# Nanobody mutations against a diatom rhodanese domain

The target is a rhodanese domain-containing protein from Cylindrotheca closterium.

Target sequence: MPFASIEDIKTSLENPNTVILDVRTTPEIRMSGKIEVEGHKWYQCACGPFSRDLRLNTDAWDKNAGVIVHCRSGHRSSAAKKILEGRGFENVLDGGGYSKLKKSLGLSEK

Starting nanobody, numbered sequentially like the target: QVQLVESGGGLVQAGGSLRLSCAASGSISDIISEGWYRQAPGKQRELVAAIIFGEETMYADSVKGRFTLSRDNAKNTVYLQMNSLKPEDTAVYYCNVEAYREYWGQGTQVTVSS

All structures and binding changes here are computed predictions, not measurements.

## 1. Ile52→Val

Is the Ile52→Val candidate expected to keep, gain or lose binding? It is likely to lose binding. In CDR2 of the incumbent, the best design so far, Ile52 rests against the target's Thr25, Pro27 and Glu28. The candidate has no reliable pose, but shorter valine may underfill this patch.

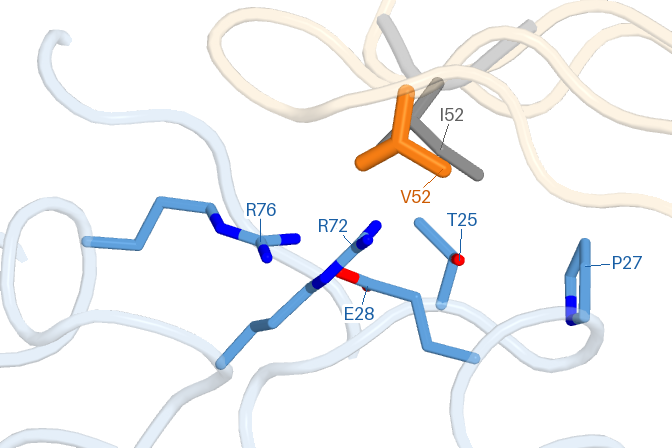
Ile52→Val near the target's Thr25, Pro27 and Glu28, with the old side chain gray, the new one orange and target residues blue. Throughout, dashed lines are the polar contacts of just the one model drawn; only those that persist from model to model count as bonds in the text.

## 2. Phe53→Ile

Does Phe53→Ile cost any predicted binding? Yes, a great deal. The CDR2 ring lies across the target's Thr25, Ala46, Cys47, Gly48 and Arg76. With isoleucine the placement is uncertain, perhaps because this design depends on that broad contact.

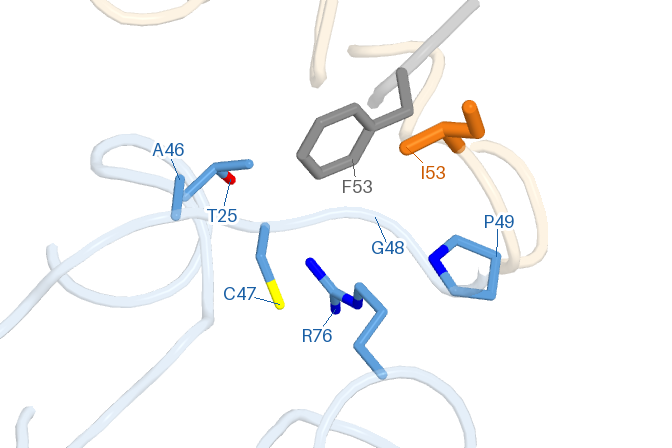
Phe53→Ile beside the target's Ala46, Cys47, Gly48 and Arg76.

## 3. Ala99→Glu

How does Ala99→Glu change modelled binding? It boosts it, and this candidate becomes the incumbent. Neither residue at this CDR3 position makes steady target contact, but neighboring Tyr100 now meets the target's Arg55. The effect may be indirect.

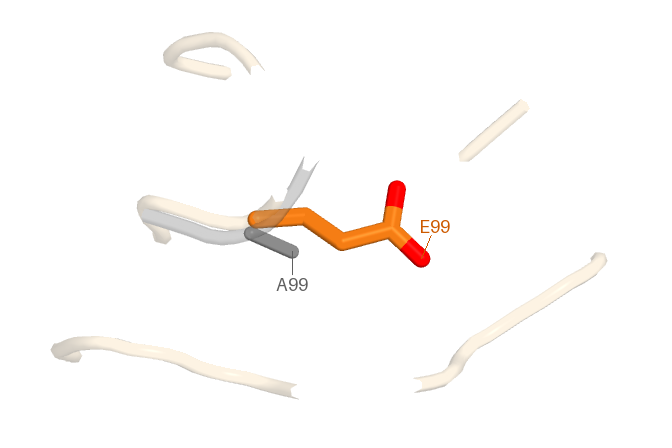
Ala99→Glu, with no target residue close enough to draw.

## 4. Glu102→His

Is Glu102→His predicted to strengthen or weaken binding? To weaken it. In CDR3, Glu102 forms a salt bridge with the target's Arg30. Histidine hydrogen-bonds to the target's Thr26 instead, and framework Tyr37 also loses its hydrogen bond to Arg30. That arginine appears to favor an acidic partner.

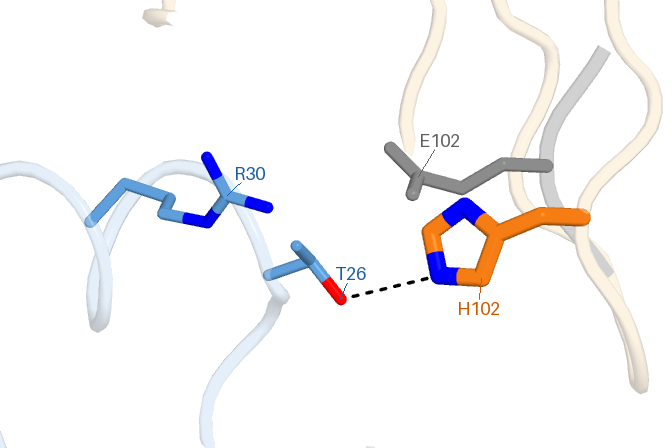
Glu102→His with the target's Thr26 and Arg30.

## 5. Glu56→Pro

Should we expect Glu56→Pro to keep, gain or lose binding? A large loss is likely. CDR2 trades a salt bridge to the target's Arg72 for a backbone hydrogen bond, while the binder's Ser33 and Ile52 slip off the target's Pro27. Proline's rigidity may distort the loop, in addition to removing the charge.

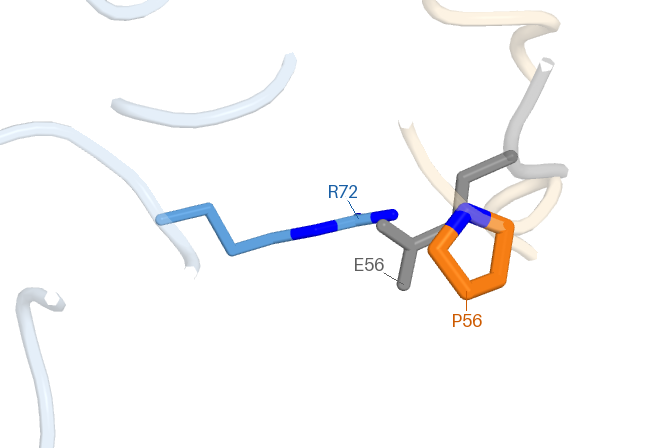
Glu56→Pro by the target's Arg72, with the old binder laid onto the new pose.

## 6. Ser33→Gly

Does Ser33→Gly carry a cost in computed binding? Yes, a heavy one. Ser33 in CDR1 sits against the target's Pro27. Glycine removes the side chain and may loosen the loop, though no dependable pose is available to check this.

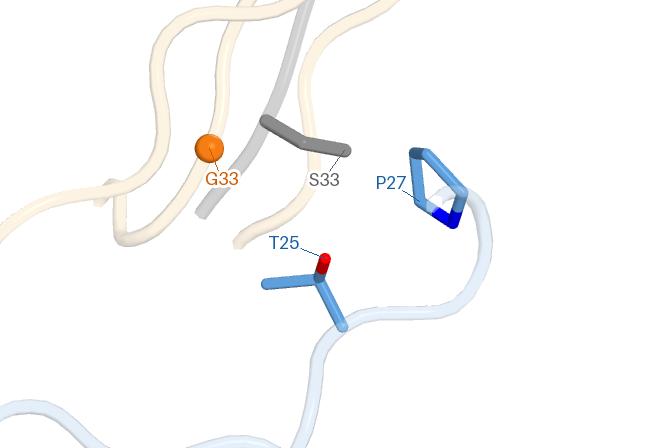
Ser33→Gly near the target's Thr25 and Pro27.

## 7. Phe53→Ile and Tyr100→Gly

What do Phe53→Ile and Tyr100→Gly do to predicted binding? They erode it severely. Ile53 only grazes the target's Gly48, Pro49 and Arg76, and Gly100 scarcely reaches the target's Arg55. The binder's Glu56 also loses its salt bridge. Both loops shed contact surface, so the blame cannot be apportioned.

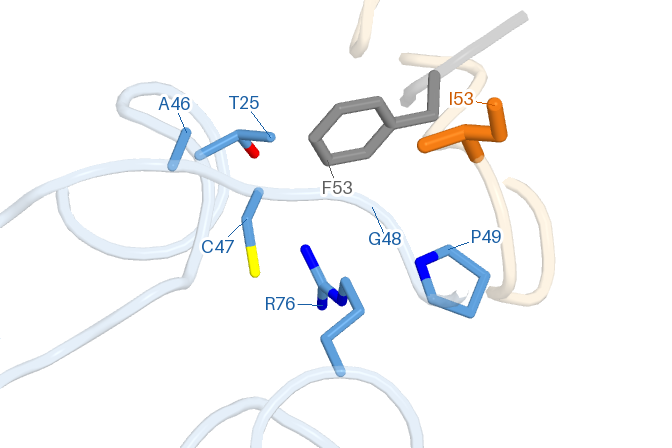
Phe53→Ile with the target's Gly48, Pro49 and Arg76.

## 8. Phe53→Asp and Glu98→Ser

Are Phe53→Asp and Glu98→Ser predicted to strengthen or weaken binding? To weaken it greatly, leaving no trustworthy pose. Aspartate puts a charge in place of the hydrophobic ring. In CDR3, serine may be too short to reproduce Glu98's hydrogen bonds to the side chain and backbone of the target's Thr26. Either could be responsible.

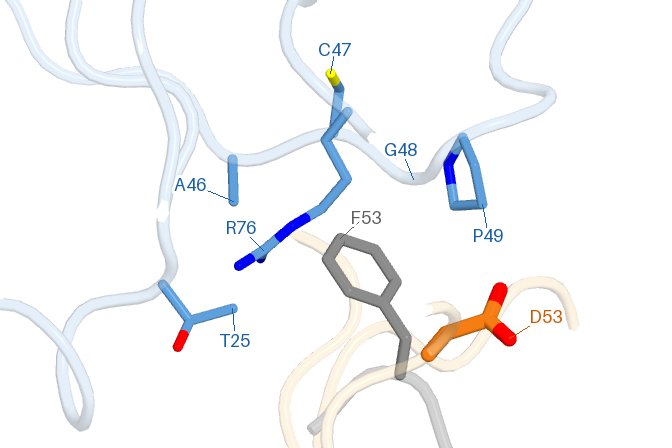
Phe53→Asp near the target's Ala46, Cys47 and Gly48.

## 9. Glu98→Gln and Tyr100→Asp

With Glu98→Gln and Tyr100→Asp, is binding expected to hold, rise or fall? It is likely to fall sharply. Glutamine removes the charge beside the target's Thr26, and aspartate replaces the ring against its Arg55. An acid might seem to suit arginine, but the pose is unresolved and the two effects cannot be separated.

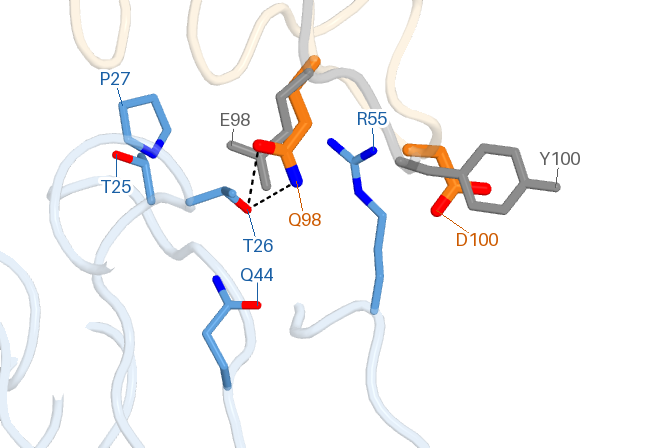
Glu98→Gln and Tyr100→Asp near the target's Thr26 and Arg55.

## 10. Tyr100→Asn

Does Tyr100→Asn cost any modelled binding? No, it roughly holds, and the incumbent stays. Asparagine merely brushes the target's Arg55, and the binder's Ile52 loses touch with the target's Pro27. The tyrosine ring therefore seems dispensable.

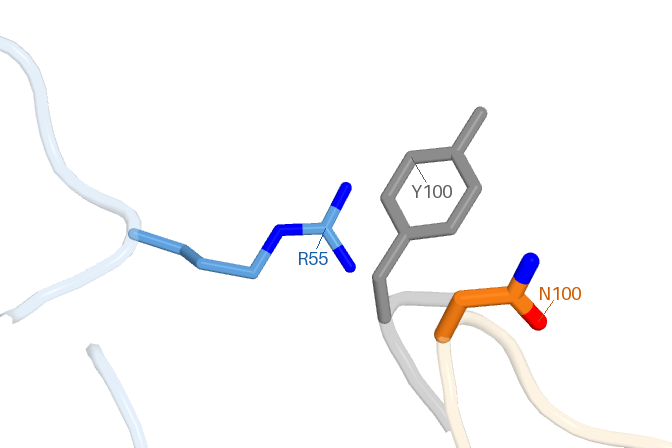
Tyr100→Asn beside the target's Arg55.

## 11. Ile32→Lys

How does Ile32→Lys alter predicted binding? It improves it, giving a new incumbent. In CDR1, isoleucine touches the target's Thr25 and Ala46, while lysine keeps only Ala46. The binder's Ser33 now reaches Thr25, and its Glu102 meets the target's Thr26. Lysine forms no salt bridge, so its flexibility may simply let other residues settle.

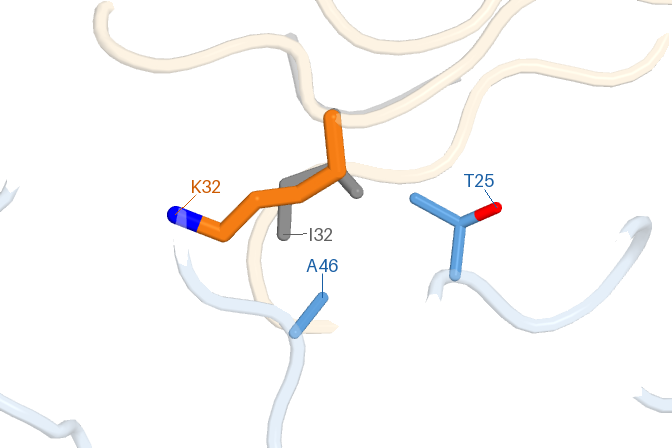
Ile32→Lys with the target's Thr25 and Ala46.

## 12. Glu98→Asp

Is Glu98→Asp predicted to tighten or loosen binding? To loosen it. Aspartate keeps a hydrogen bond to the target's Thr26 but loses the one to its backbone, along with the packing against Thr25 and Thr26. The charge is unchanged, so reach appears to matter.

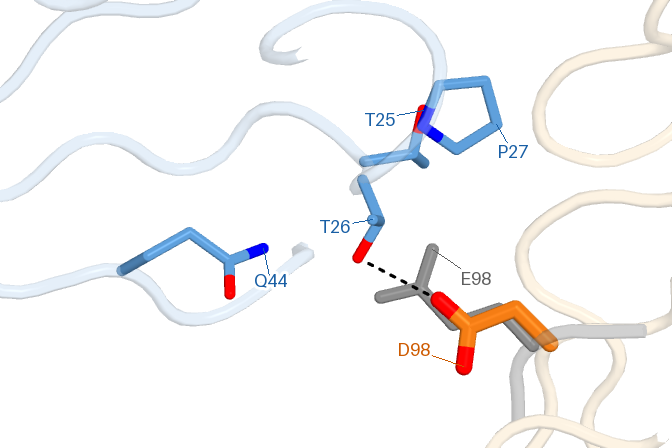
Glu98→Asp beside the target's Thr25 and Thr26.

## 13. Lys32→Tyr and Ser33→Arg

Would Lys32→Tyr with Ser33→Arg be expected to keep, gain or lose binding? To lose much of it. The incumbent's Lys32 touches the target's Ala46, and its Ser33 fits against the target's Thr25 and Pro27. Two bulkier residues may crowd this surface, but the candidate's pose is too uncertain to tell.

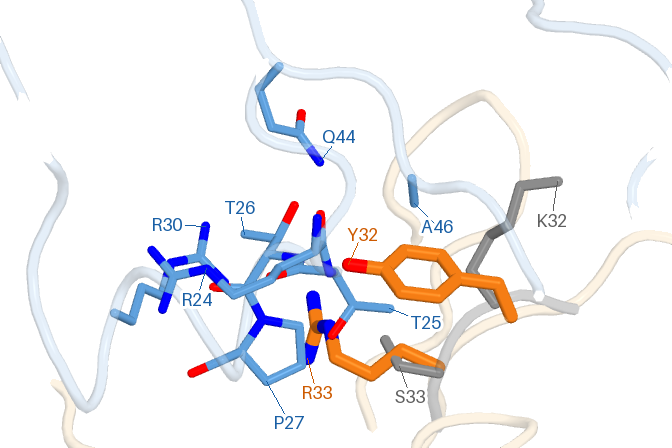
Lys32→Tyr and Ser33→Arg near the target's Thr25, Pro27 and Ala46, with the candidate laid onto the earlier pose.

## 14. Phe53→Ile and Tyr100→Leu

Do Phe53→Ile and Tyr100→Leu cost any predicted binding? No, they gain binding, and both pass into the new incumbent. Ile53 retains only the target's Gly48, while Leu100 maintains contact with the target's Arg55. The binder's Asp30 gains a salt bridge to that arginine and its Lys32 reaches the target's Cys47, although its Glu56 loses the bridge to Arg72.

Ile53 fared badly in candidates 2 and 7, which had neither Lys32 nor Leu100. Its effect seems to depend on context, and neither mutation can take sole credit.

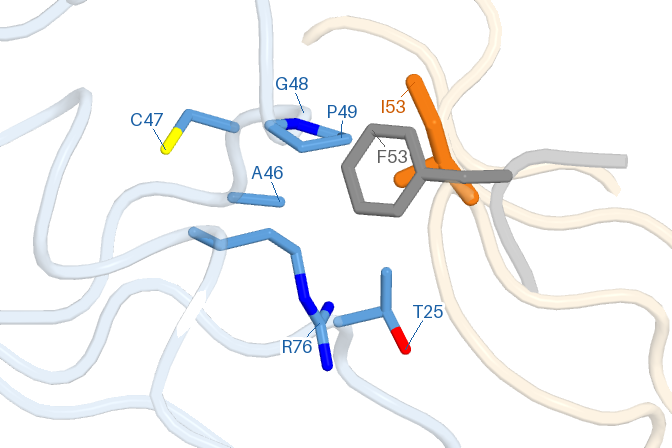
Phe53→Ile near the target's Cys47 and Gly48.

## 15. Asn96→Gly and Leu100→Pro

How do Asn96→Gly and Leu100→Pro affect computed binding? They reduce it drastically. Position 96 gives up a faint contact with the target's Pro27, and proline hardly meets the target's Arg55. The binder's Glu98 gains a salt bridge to the target's Arg30 but loses its hold on the Thr26 backbone, and the binder's Tyr37 loses its hydrogen bond. Together the mutations probably reshape CDR3.

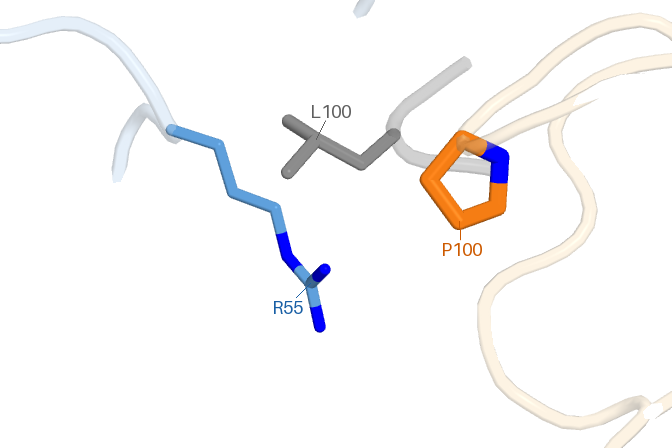
Leu100→Pro beside the target's Arg55.

## 16. Lys32→Trp

Is Lys32→Trp predicted to strengthen or weaken binding? To weaken it. Both side chains touch the target's Ala46 and Cys47, and framework Leu47 even regains the target's Pro27. These contacts do not explain the decline.

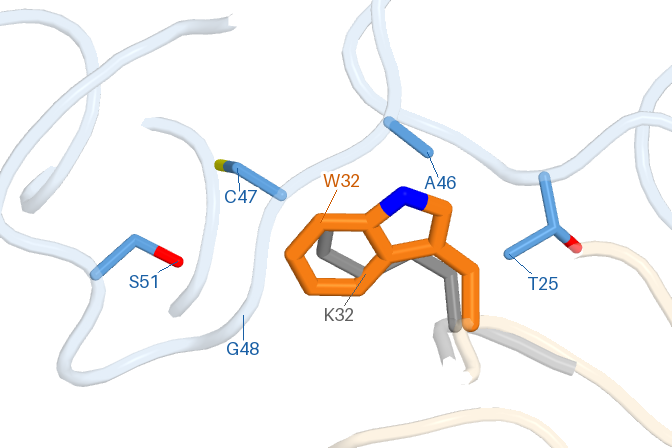
Lys32→Trp with the target's Ala46 and Cys47.

## What the predictions favor

Candidate 14 is the best overall, carrying Ile32→Lys, Phe53→Ile, Ala99→Glu and Tyr100→Leu. Its interface is confidently modelled, and its predicted binding is far better than the starting design's.

Final sequence: QVQLVESGGGLVQAGGSLRLSCAASGSISDIKSEGWYRQAPGKQRELVAAIIIGEETMYADSVKGRFTLSRDNAKNTVYLQMNSLKPEDTAVYYCNVEELREYWGQGTQVTVSS

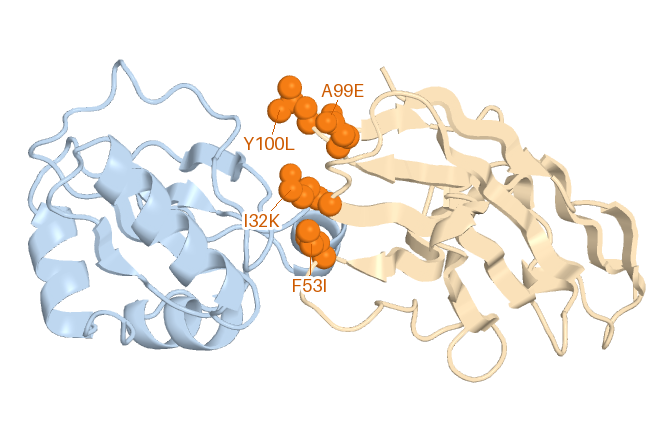
The final complex, with the target pale blue, the binder pale orange and side chains that differ from the start as orange spheres.

The predictions favor a close fit around the target's Thr25 to Glu28: a small serine at binder position 33, isoleucine at 52, and a glutamate at 98 long enough to reach the Thr26 backbone. Framework Leu47 and CDR2 Met58 cover the target's Met31.

Acidic binder residues meet the surrounding target arginines. Glu102, helped by Tyr37, holds Arg30, while Asp30 and Glu99 pair with Arg55 in the final model. The binder's Glu55, never mutated, bridges Arg72 and Arg76 despite lying near the target's Glu28.

Along the target's Ala46 to Gly48 loop, lysine is preferred at binder position 32. Position 53 is hydrophobic in every incumbent, with isoleucine succeeding only alongside Lys32 and Leu100.

The predictions argue against shortening binder residues 52 or 98, replacing Glu102 with histidine, or placing tryptophan at 32. Every candidate that introduces glycine or proline into these loops fares far worse, though some carry a second mutation.